# Side-chain swaps in a nanobody against a DUF2493 protein

The target is a DUF2493 domain-containing protein from Hyphomicrobiales, and the binder is a 115-residue nanobody. All structures and outcomes here are a model's predictions, unverified by experiment.

Target sequence: MTKALICGGRNVGRTDPRVAGSQAGLELRKASAERMFVSKKMDELHQAKNFTLIIAGNEGGAERLGAQWGAANKVVVQLFERKKSSRESVIQRNTRMLDEAAPELVIAFGGGESTQALLVEANRRGVAVLEFALPKD

Starting nanobody: EVQLVESGGGLVQTGDSLRLSCAASGSISDLNSMAWFRQAPGKQRELVARVKSSGDIYYADFAKVRFTISRDTAKQTVYLQMSSLRPEDTAVYYCAVQIWIDMYWGQGTQVTVSS

Modelled complex:
Amino acid sequence: MTKALICGGRNVGRTDPRVAGSQAGLELRKASAERMFVSKKMDELHQAKNFTLIIAGNEGGAERLGAQWGAANKVVVQLFERKKSSRESVIQRNTRMLDEAAPELVIAFGGGESTQALLVEANRRGVAVLEFALPKD
Amino acid sequence: EVQLVESGGGLVQTGDSLRLSCAASGSISDLNSMAWFRQAPGKQRELVARVKSSGDIYYADFAKVRFTISRDTAKQTVYLQMSSLRPEDTAVYYCAVQIWIDMYWGQGTQVTVSS
């Protein structure tokens, strides 16, 4: 029974509308492979840990896929959007997720500097962290 | 079912060195990382250093210069070499290991640094 925070790249599972022709087909297959990869890993981890809560931001990519997976699998989803009234940064929102939802596991799919900062902070708090590289081509 | 046994703590004077060790036993597959944390009286537990199975190492700022984490994979043991100890290093030091998606913790070893 595990509360899991999902994070990662904002472009995971998404296509670039500026890509055309034969490259558009490759872009669609890449995005589909990424979505399938995320779904497969979430399924495997759920079977192992029986998730009771999915915690995620709602800014797209991996965060949205995690939330969608939770809804599709009837796991409670707690979303943490950045607070506009306080001009909350991504880093501040991520800290708030760790503080308020108290995840037992953080799962990352790709991602950049803000994702790495979240993983470092989770590690600093002694929260288990899993990082998945996205599939290539 | 992983057991962690810390050793090497004790009472020392400012400027002394200590080497902590933590032996992991039991079923260990999919080792992710081994780490040292510490908790001083009245304070929150804080990361000292972590070594990933890849070999990558992270140190907290206070530990970067004076402490060295290492491990012996054959013995499944992680070490913390502490040098130039100061009274503010006084704490219970905990071994922590992540195996796949689970965290395991030792019972802790006391380090006390007198002035």

Numbering is sequential along each chain and follows no antibody scheme. In the starting design, CDR3 lies across a target helix and nearby strands. Its Trp100 rests on target Leu45 and Ala48, Ile101 sits among target Leu45, Lys49, Leu105 and Leu130, and Asp102 forms a salt bridge with target Lys49. Binder Gln98 and Met103 both meet target Ala128, and Gln98 also hydrogen-bonds to the backbone of target Val129.

In CDR2, Arg50 hydrogen-bonds to the backbone of target Asn123, Lys52 pairs with target Glu131, and Tyr58 leans on target Val120. From the framework, Phe37 and Trp105 cover target Gly126, while Leu47 lies against target Arg124. Each mutant is made from, and compared with, the best design so far, called the reference.

## 1. Phenylalanine in place of Asp102

It seems from the model that phenylalanine in place of Asp102 is highly unfavorable to binding. The aspartate pairs with target Lys49, which an uncharged ring cannot do in the same way. The mutant has no reliable pose, so blaming the lost salt bridge is an inference.

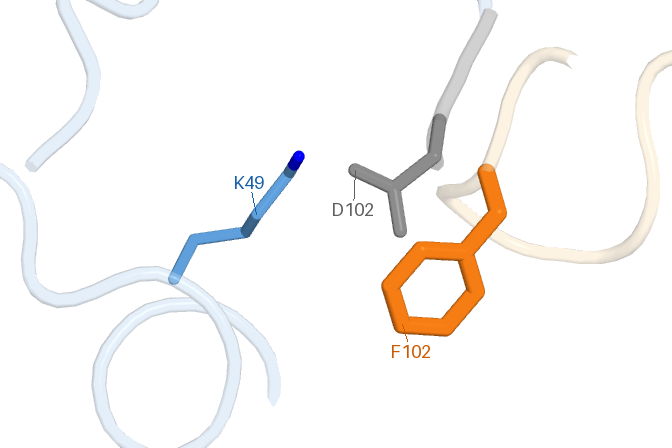
Phenylalanine in place of Asp102 beside target Lys49, with the old side chain gray, the new one orange and the target blue. Throughout, dashed lines are the polar contacts of just the one model drawn; the discussion ignores those that don't recur across predictions.

## 2. Glutamine in place of Asp102

Glutamine in place of Asp102 appears detrimental to predicted binding. The side chain stays polar but loses the charge that complements target Lys49, and again the model cannot place the nanobody with confidence. Polarity alone seems a poor substitute for the salt bridge.

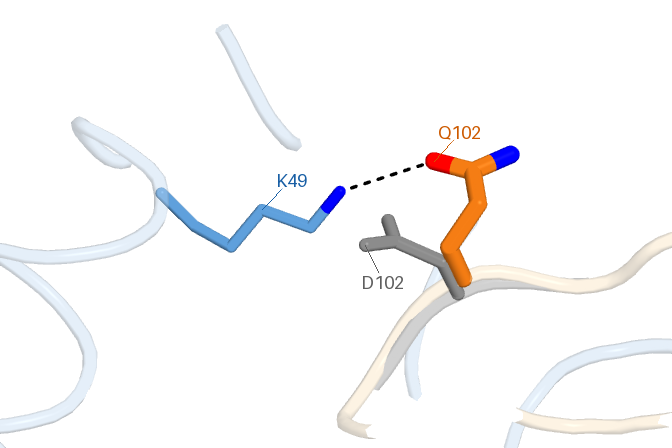
Glutamine in place of Asp102, with target Lys49.

## 3. Proline in place of Ile101

Against the target, the mutant with proline in place of Ile101 is predicted to perform far worse than the reference. Isoleucine touches target Leu45, Lys49, Leu105 and Leu130, whereas the mutant finds no dependable pose. Proline restricts the backbone and removes its amide hydrogen, which may distort CDR3. The starting design remains the reference.

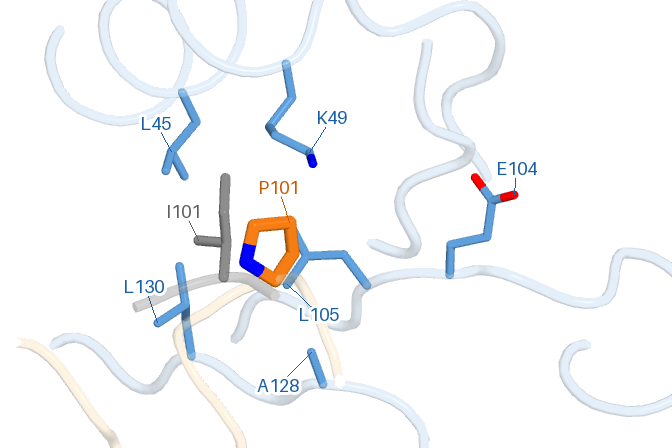
Proline in place of Ile101, overlaid on the reference pose near target Leu45, Lys49, Leu105 and Leu130.

## 4. Asparagine in place of Arg50

Per the model, asparagine in place of Arg50 probably boosts affinity for the target. The CDR2 arginine lies against target Asn123 and bonds to its backbone, while the shorter asparagine makes no lasting contact. The contacts do not explain the gain, though they suggest that the arginine's hydrogen bond is dispensable. This mutant becomes the reference.

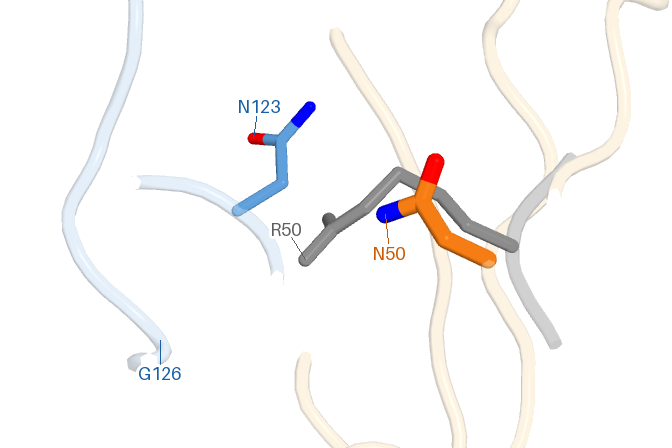
Asparagine in place of Arg50, with target Asn123 and Gly126.

## 5. Swaps at positions 52, 58, 98 and 103

This mutant has glutamate in place of Lys52, leucine in place of Tyr58, phenylalanine in place of Gln98 and isoleucine in place of Met103. The model's output is severely impaired binding.

In the reference, Lys52 now only grazes target Asn123 and Glu131, and Tyr58 covers target Val120 and Arg124. Binder Gln98 and Met103 keep their starting contacts. The mutant has no credible pose. Glutamate might repel target Glu131, and phenylalanine cannot make glutamine's hydrogen bond to target Val129, but no single swap can be blamed. None is kept.

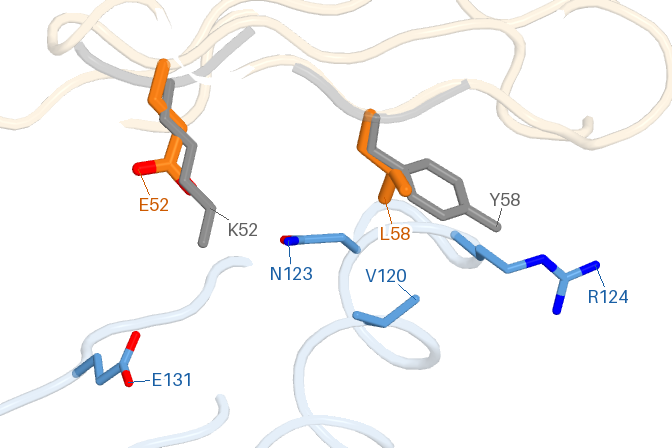
Leucine in place of Tyr58 and glutamate in place of Lys52, overlaid on the reference pose with target Val120, Asn123, Arg124 and Glu131.

## 6. Alanine in place of Ile101

It seems that alanine in place of Ile101 is highly favorable to predicted binding. Alanine keeps the contacts with target Lys49 and Leu105 and gives up the one with Leu130. A plausible reading is that branched isoleucine crowds this spot between helix and strand, while a methyl group lets CDR3 settle. The new reference carries Asn50 and Ala101.

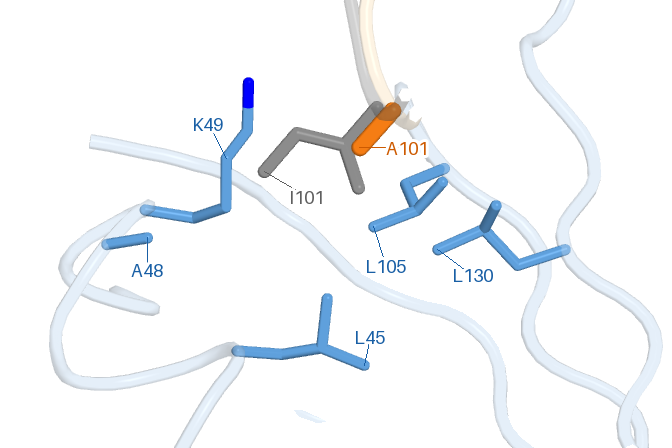
Alanine in place of Ile101, among target Leu45, Ala48, Lys49, Leu105 and Leu130.

## 7. Phenylalanine in place of Asp102, alongside Ala101

In this background, phenylalanine in place of Asp102 appears detrimental to modelled binding. The ring lies on target Ala48 and Lys49, and the backbone of binder Ala101 gains a hydrogen bond to that lysine. These additions apparently fall short of repaying the lost salt bridge, although the penalty is milder than in mutant 1. Asp102 stays.

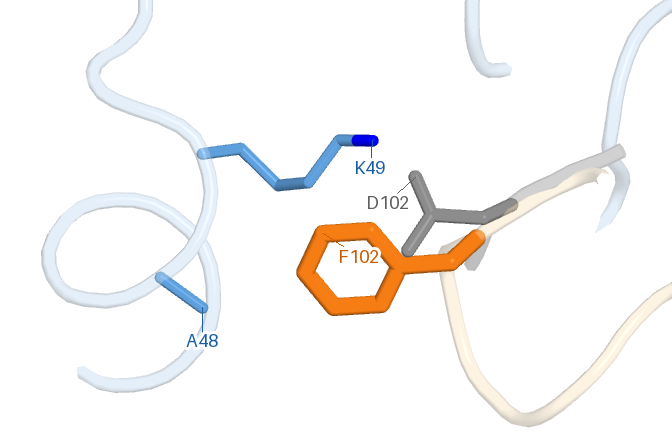
Phenylalanine in place of Asp102, with target Ala48 and Lys49.

## 8. Methionine in place of Tyr58

With methionine in place of Tyr58, the nanobody is computed to perform on par with the reference. Tyrosine rests on target Val120 and Arg124, while methionine only brushes Val120 and Asn123 on the same helix. The aromatic ring therefore seems inessential at this CDR2 position. The reference is unchanged.

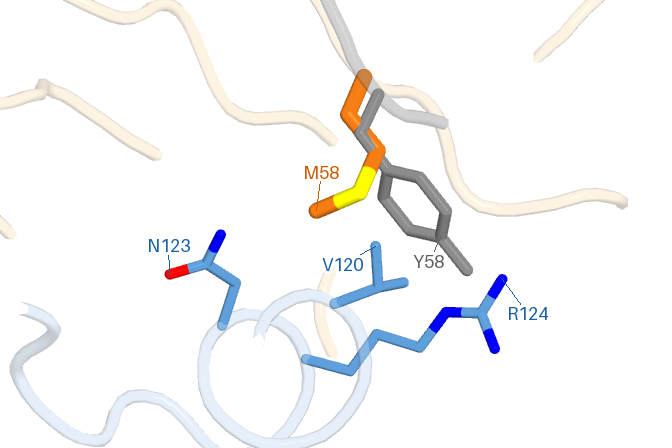
Methionine in place of Tyr58, with target Val120, Asn123 and Arg124.

## 9. Glycine in place of Ala101

Per the model, glycine in place of Ala101 probably lowers affinity sharply. Alanine's contacts with target Lys49 and Leu105 give way to faint ones with those residues and with target Ala128 and Leu130. Binder Trp100 also shifts, leaving target Ala48 for Leu130 and Phe132 and bonding through its backbone to target Lys49. The methyl group may be needed both to fill the space and to steady the loop, so Ala101 stays.

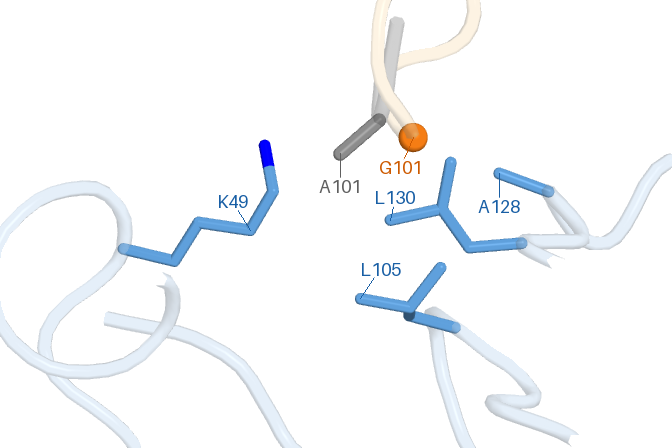
Glycine in place of Ala101, with target Lys49, Leu105, Ala128 and Leu130.

## 10. Swaps at positions 50, 53, 58 and 100

Here the swaps are arginine in place of Asn50, valine in place of Ser53, and glutamate in place of both Tyr58 and Trp100. The model returns greatly impaired binding.

Binder Arg50 regains its contact with target Asn123, and Glu58 forms a salt bridge with target Arg124. Position 53 has no stable contact before or after. Glu100 merely skims target Leu130, where tryptophan covers target Leu45 and Ala48. Losing that hydrophobic cover is a likely cost, but the swaps are not tested separately here. All are dropped.

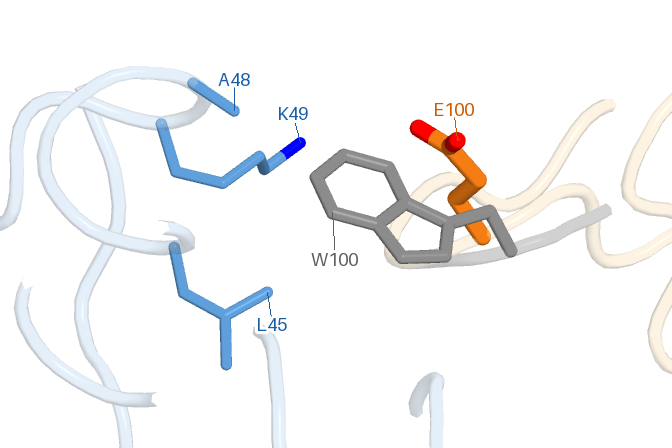
Glutamate in place of Trp100, with target Leu45, Ala48 and Lys49.

## 11. Tyrosine in place of Asp102

It seems that tyrosine in place of Asp102 is strongly unfavorable to computed binding. Tyrosine lies along target Lys49 and hydrogen-bonds to the backbone of target Ala48, while the backbone of binder Ala101 bonds to the lysine. As with the other lone swaps here, the missing charge pair probably outweighs whatever is gained.

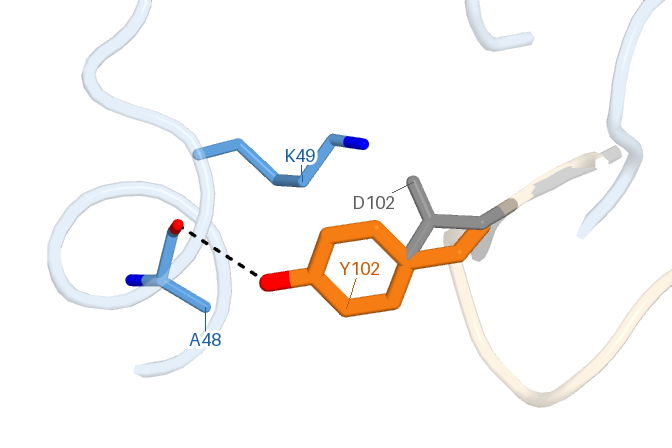
Tyrosine in place of Asp102, with target Ala48 and Lys49.

## 12. Phenylalanine in place of Ala101

Phenylalanine in place of Ala101 appears very detrimental to predicted binding. The ring keeps contact with target Lys49 and Leu105 and adds target Ala48, but binder Trp100 loses its hold on target Leu45. Bulk here seems to displace the neighboring tryptophan, which fits alanine's advantage over isoleucine.

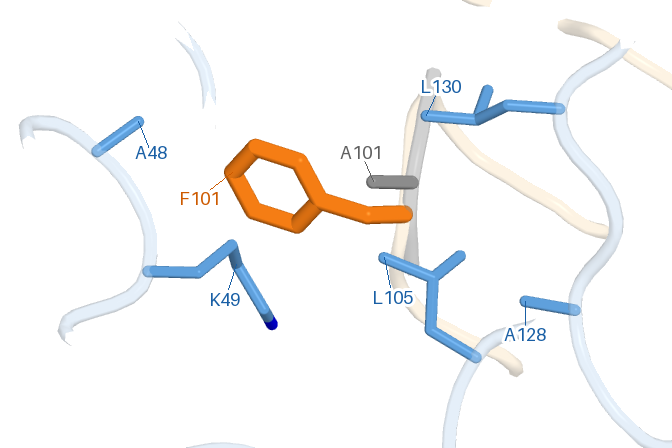
Phenylalanine in place of Ala101, with target Ala48, Lys49, Leu105, Ala128 and Leu130.

## 13. Glutamate in place of Ala101

The mutant with glutamate in place of Ala101 is expected to perform far worse than the reference. Alanine sits against target Lys49 and Leu105, and no trustworthy pose emerges with glutamate. Despite the nearby lysine, a longer, charged side chain is probably hard to bury beside the target's leucines. The reference is still mutant 6.

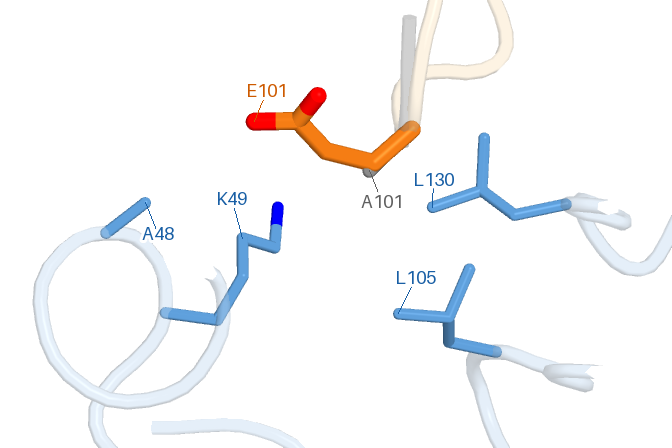
Glutamate in place of Ala101, with target Ala48, Lys49, Leu105 and Leu130.

## 14. Swaps at positions 28, 50, 58 and 102

This mutant combines leucine in place of Ile28, lysine in place of Asn50, methionine in place of Tyr58 and phenylalanine in place of Asp102. Per the model, the set probably boosts affinity.

Binder Lys50 hydrogen-bonds to target Asn123, which asparagine hardly reaches. Met58 rests on target Val120 and Asn123, where tyrosine meets Val120 and Arg124. Phe102 trades the salt bridge for contact with target Ala48 and Lys49. Position 28, in CDR1, has no steady contact either way.

The binder's backbone also gains hydrogen bonds, from Leu47 to the backbone of target Arg124 and from Ala101 to target Lys49. Meanwhile, Gln98 loses some contact with target Val129 but keeps its hydrogen bond, and Met103 leaves target Gly126.

Alone, Met58 is neutral and Phe102 is harmful, so the gain seems to depend on the other swaps or on the combination. Lys50 is a plausible contributor, but no mutant isolates it. All four swaps enter the reference.

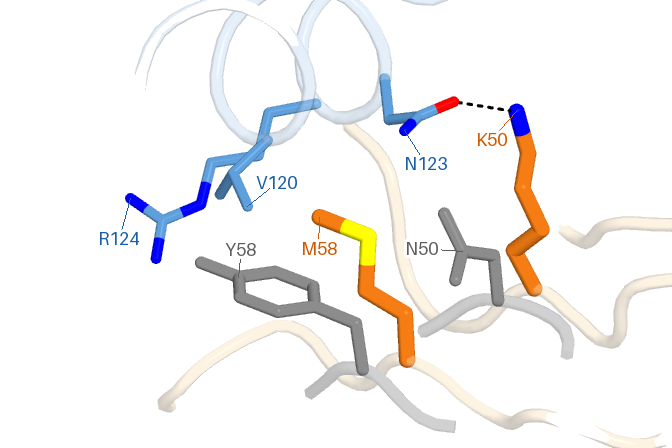
Methionine in place of Tyr58 and lysine in place of Asn50, with target Val120, Asn123 and Arg124.

## 15. Tryptophan in place of Gln98

The model's output for tryptophan in place of Gln98 is heavily impaired binding. This CDR3 glutamine lies on target Ala128 and bonds to the backbone of target Val129, and the mutant cannot be placed reliably. A bulky indole probably cannot match the slim amide's fit against the strand. Gln98 stays.

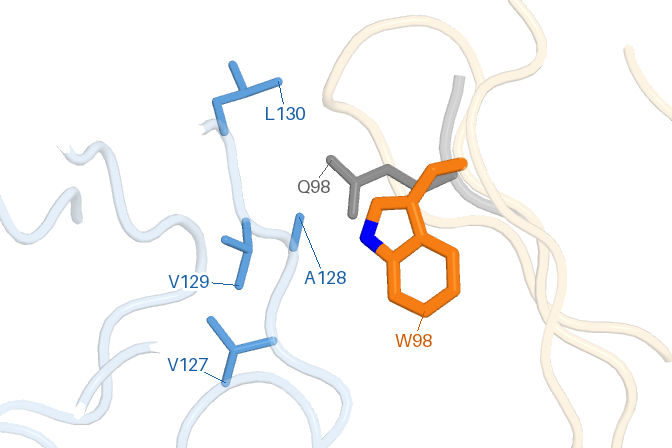
Tryptophan in place of Gln98, overlaid on the reference pose with target Val127, Ala128, Val129 and Leu130.

## 16. Isoleucine in place of Lys50

It seems that isoleucine in place of Lys50 is very unfavorable to predicted binding. Isoleucine cannot make lysine's hydrogen bond to target Asn123, and the pose becomes uncertain. Since asparagine serves without a steady bond, the trouble may also lie in putting a branched, nonpolar group at a polar site. Lys50 stays.

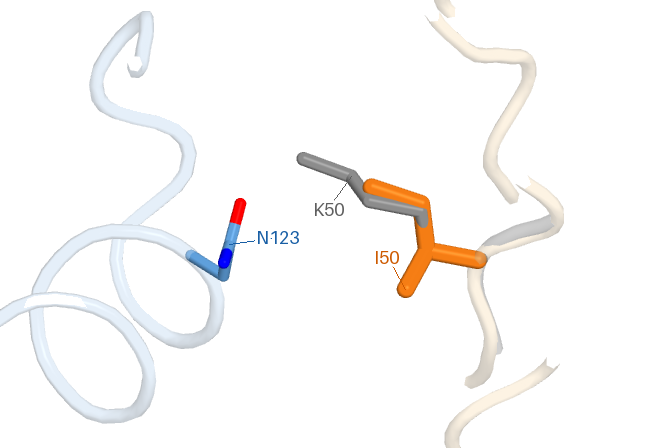
Isoleucine in place of Lys50, overlaid on the reference pose with target Asn123.

## The final design and what the target wants

The best design overall is mutant 14: EVQLVESGGGLVQTGDSLRLSCAASGSLSDLNSMAWFRQAPGKQRELVAKVKSSGDIMYADFAKVRFTISRDTAKQTVYLQMSSLRPEDTAVYYCAVQIWAFMYWGQGTQVTVSS

It differs from the start by Leu28, Lys50, Met58, Ala101 and Phe102. It is predicted to bind far better than the starting design, and its interface is modelled with confidence.

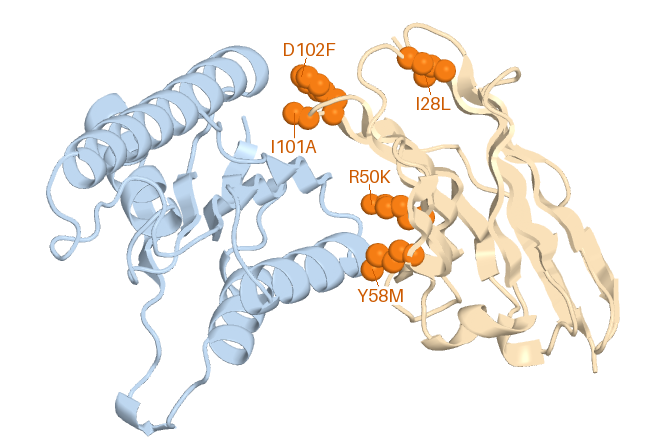
The whole final complex, with the target pale blue, the binder pale orange and the side chains that differ from the start as orange spheres.

The predictions favor a CDR3 with a large hydrophobic residue next to a small one: Trp100 on target Leu45 and Ala48, and Ala101 against target Lys49. Alanine is the best residue tried at 101, well ahead of isoleucine, glycine, proline, phenylalanine and glutamate. Position 98 favors glutamine, which bonds to the backbone of target Val129, and both mutants with an aromatic there fare poorly. At 102, aspartate paired with target Lys49 beats every lone replacement tried, and phenylalanine succeeds only with its accompanying swaps.

In CDR2, the predictions favor a polar residue at 50 near target Asn123, either asparagine or, in the final combination, lysine. Isoleucine is best avoided there. Position 58 accepts tyrosine or methionine over target Val120. Binder Phe37 and Trp105 on target Gly126, Leu47 on target Arg124, and Met103 on target Ala128 complete the interface in both the starting and final designs, though none is tested alone.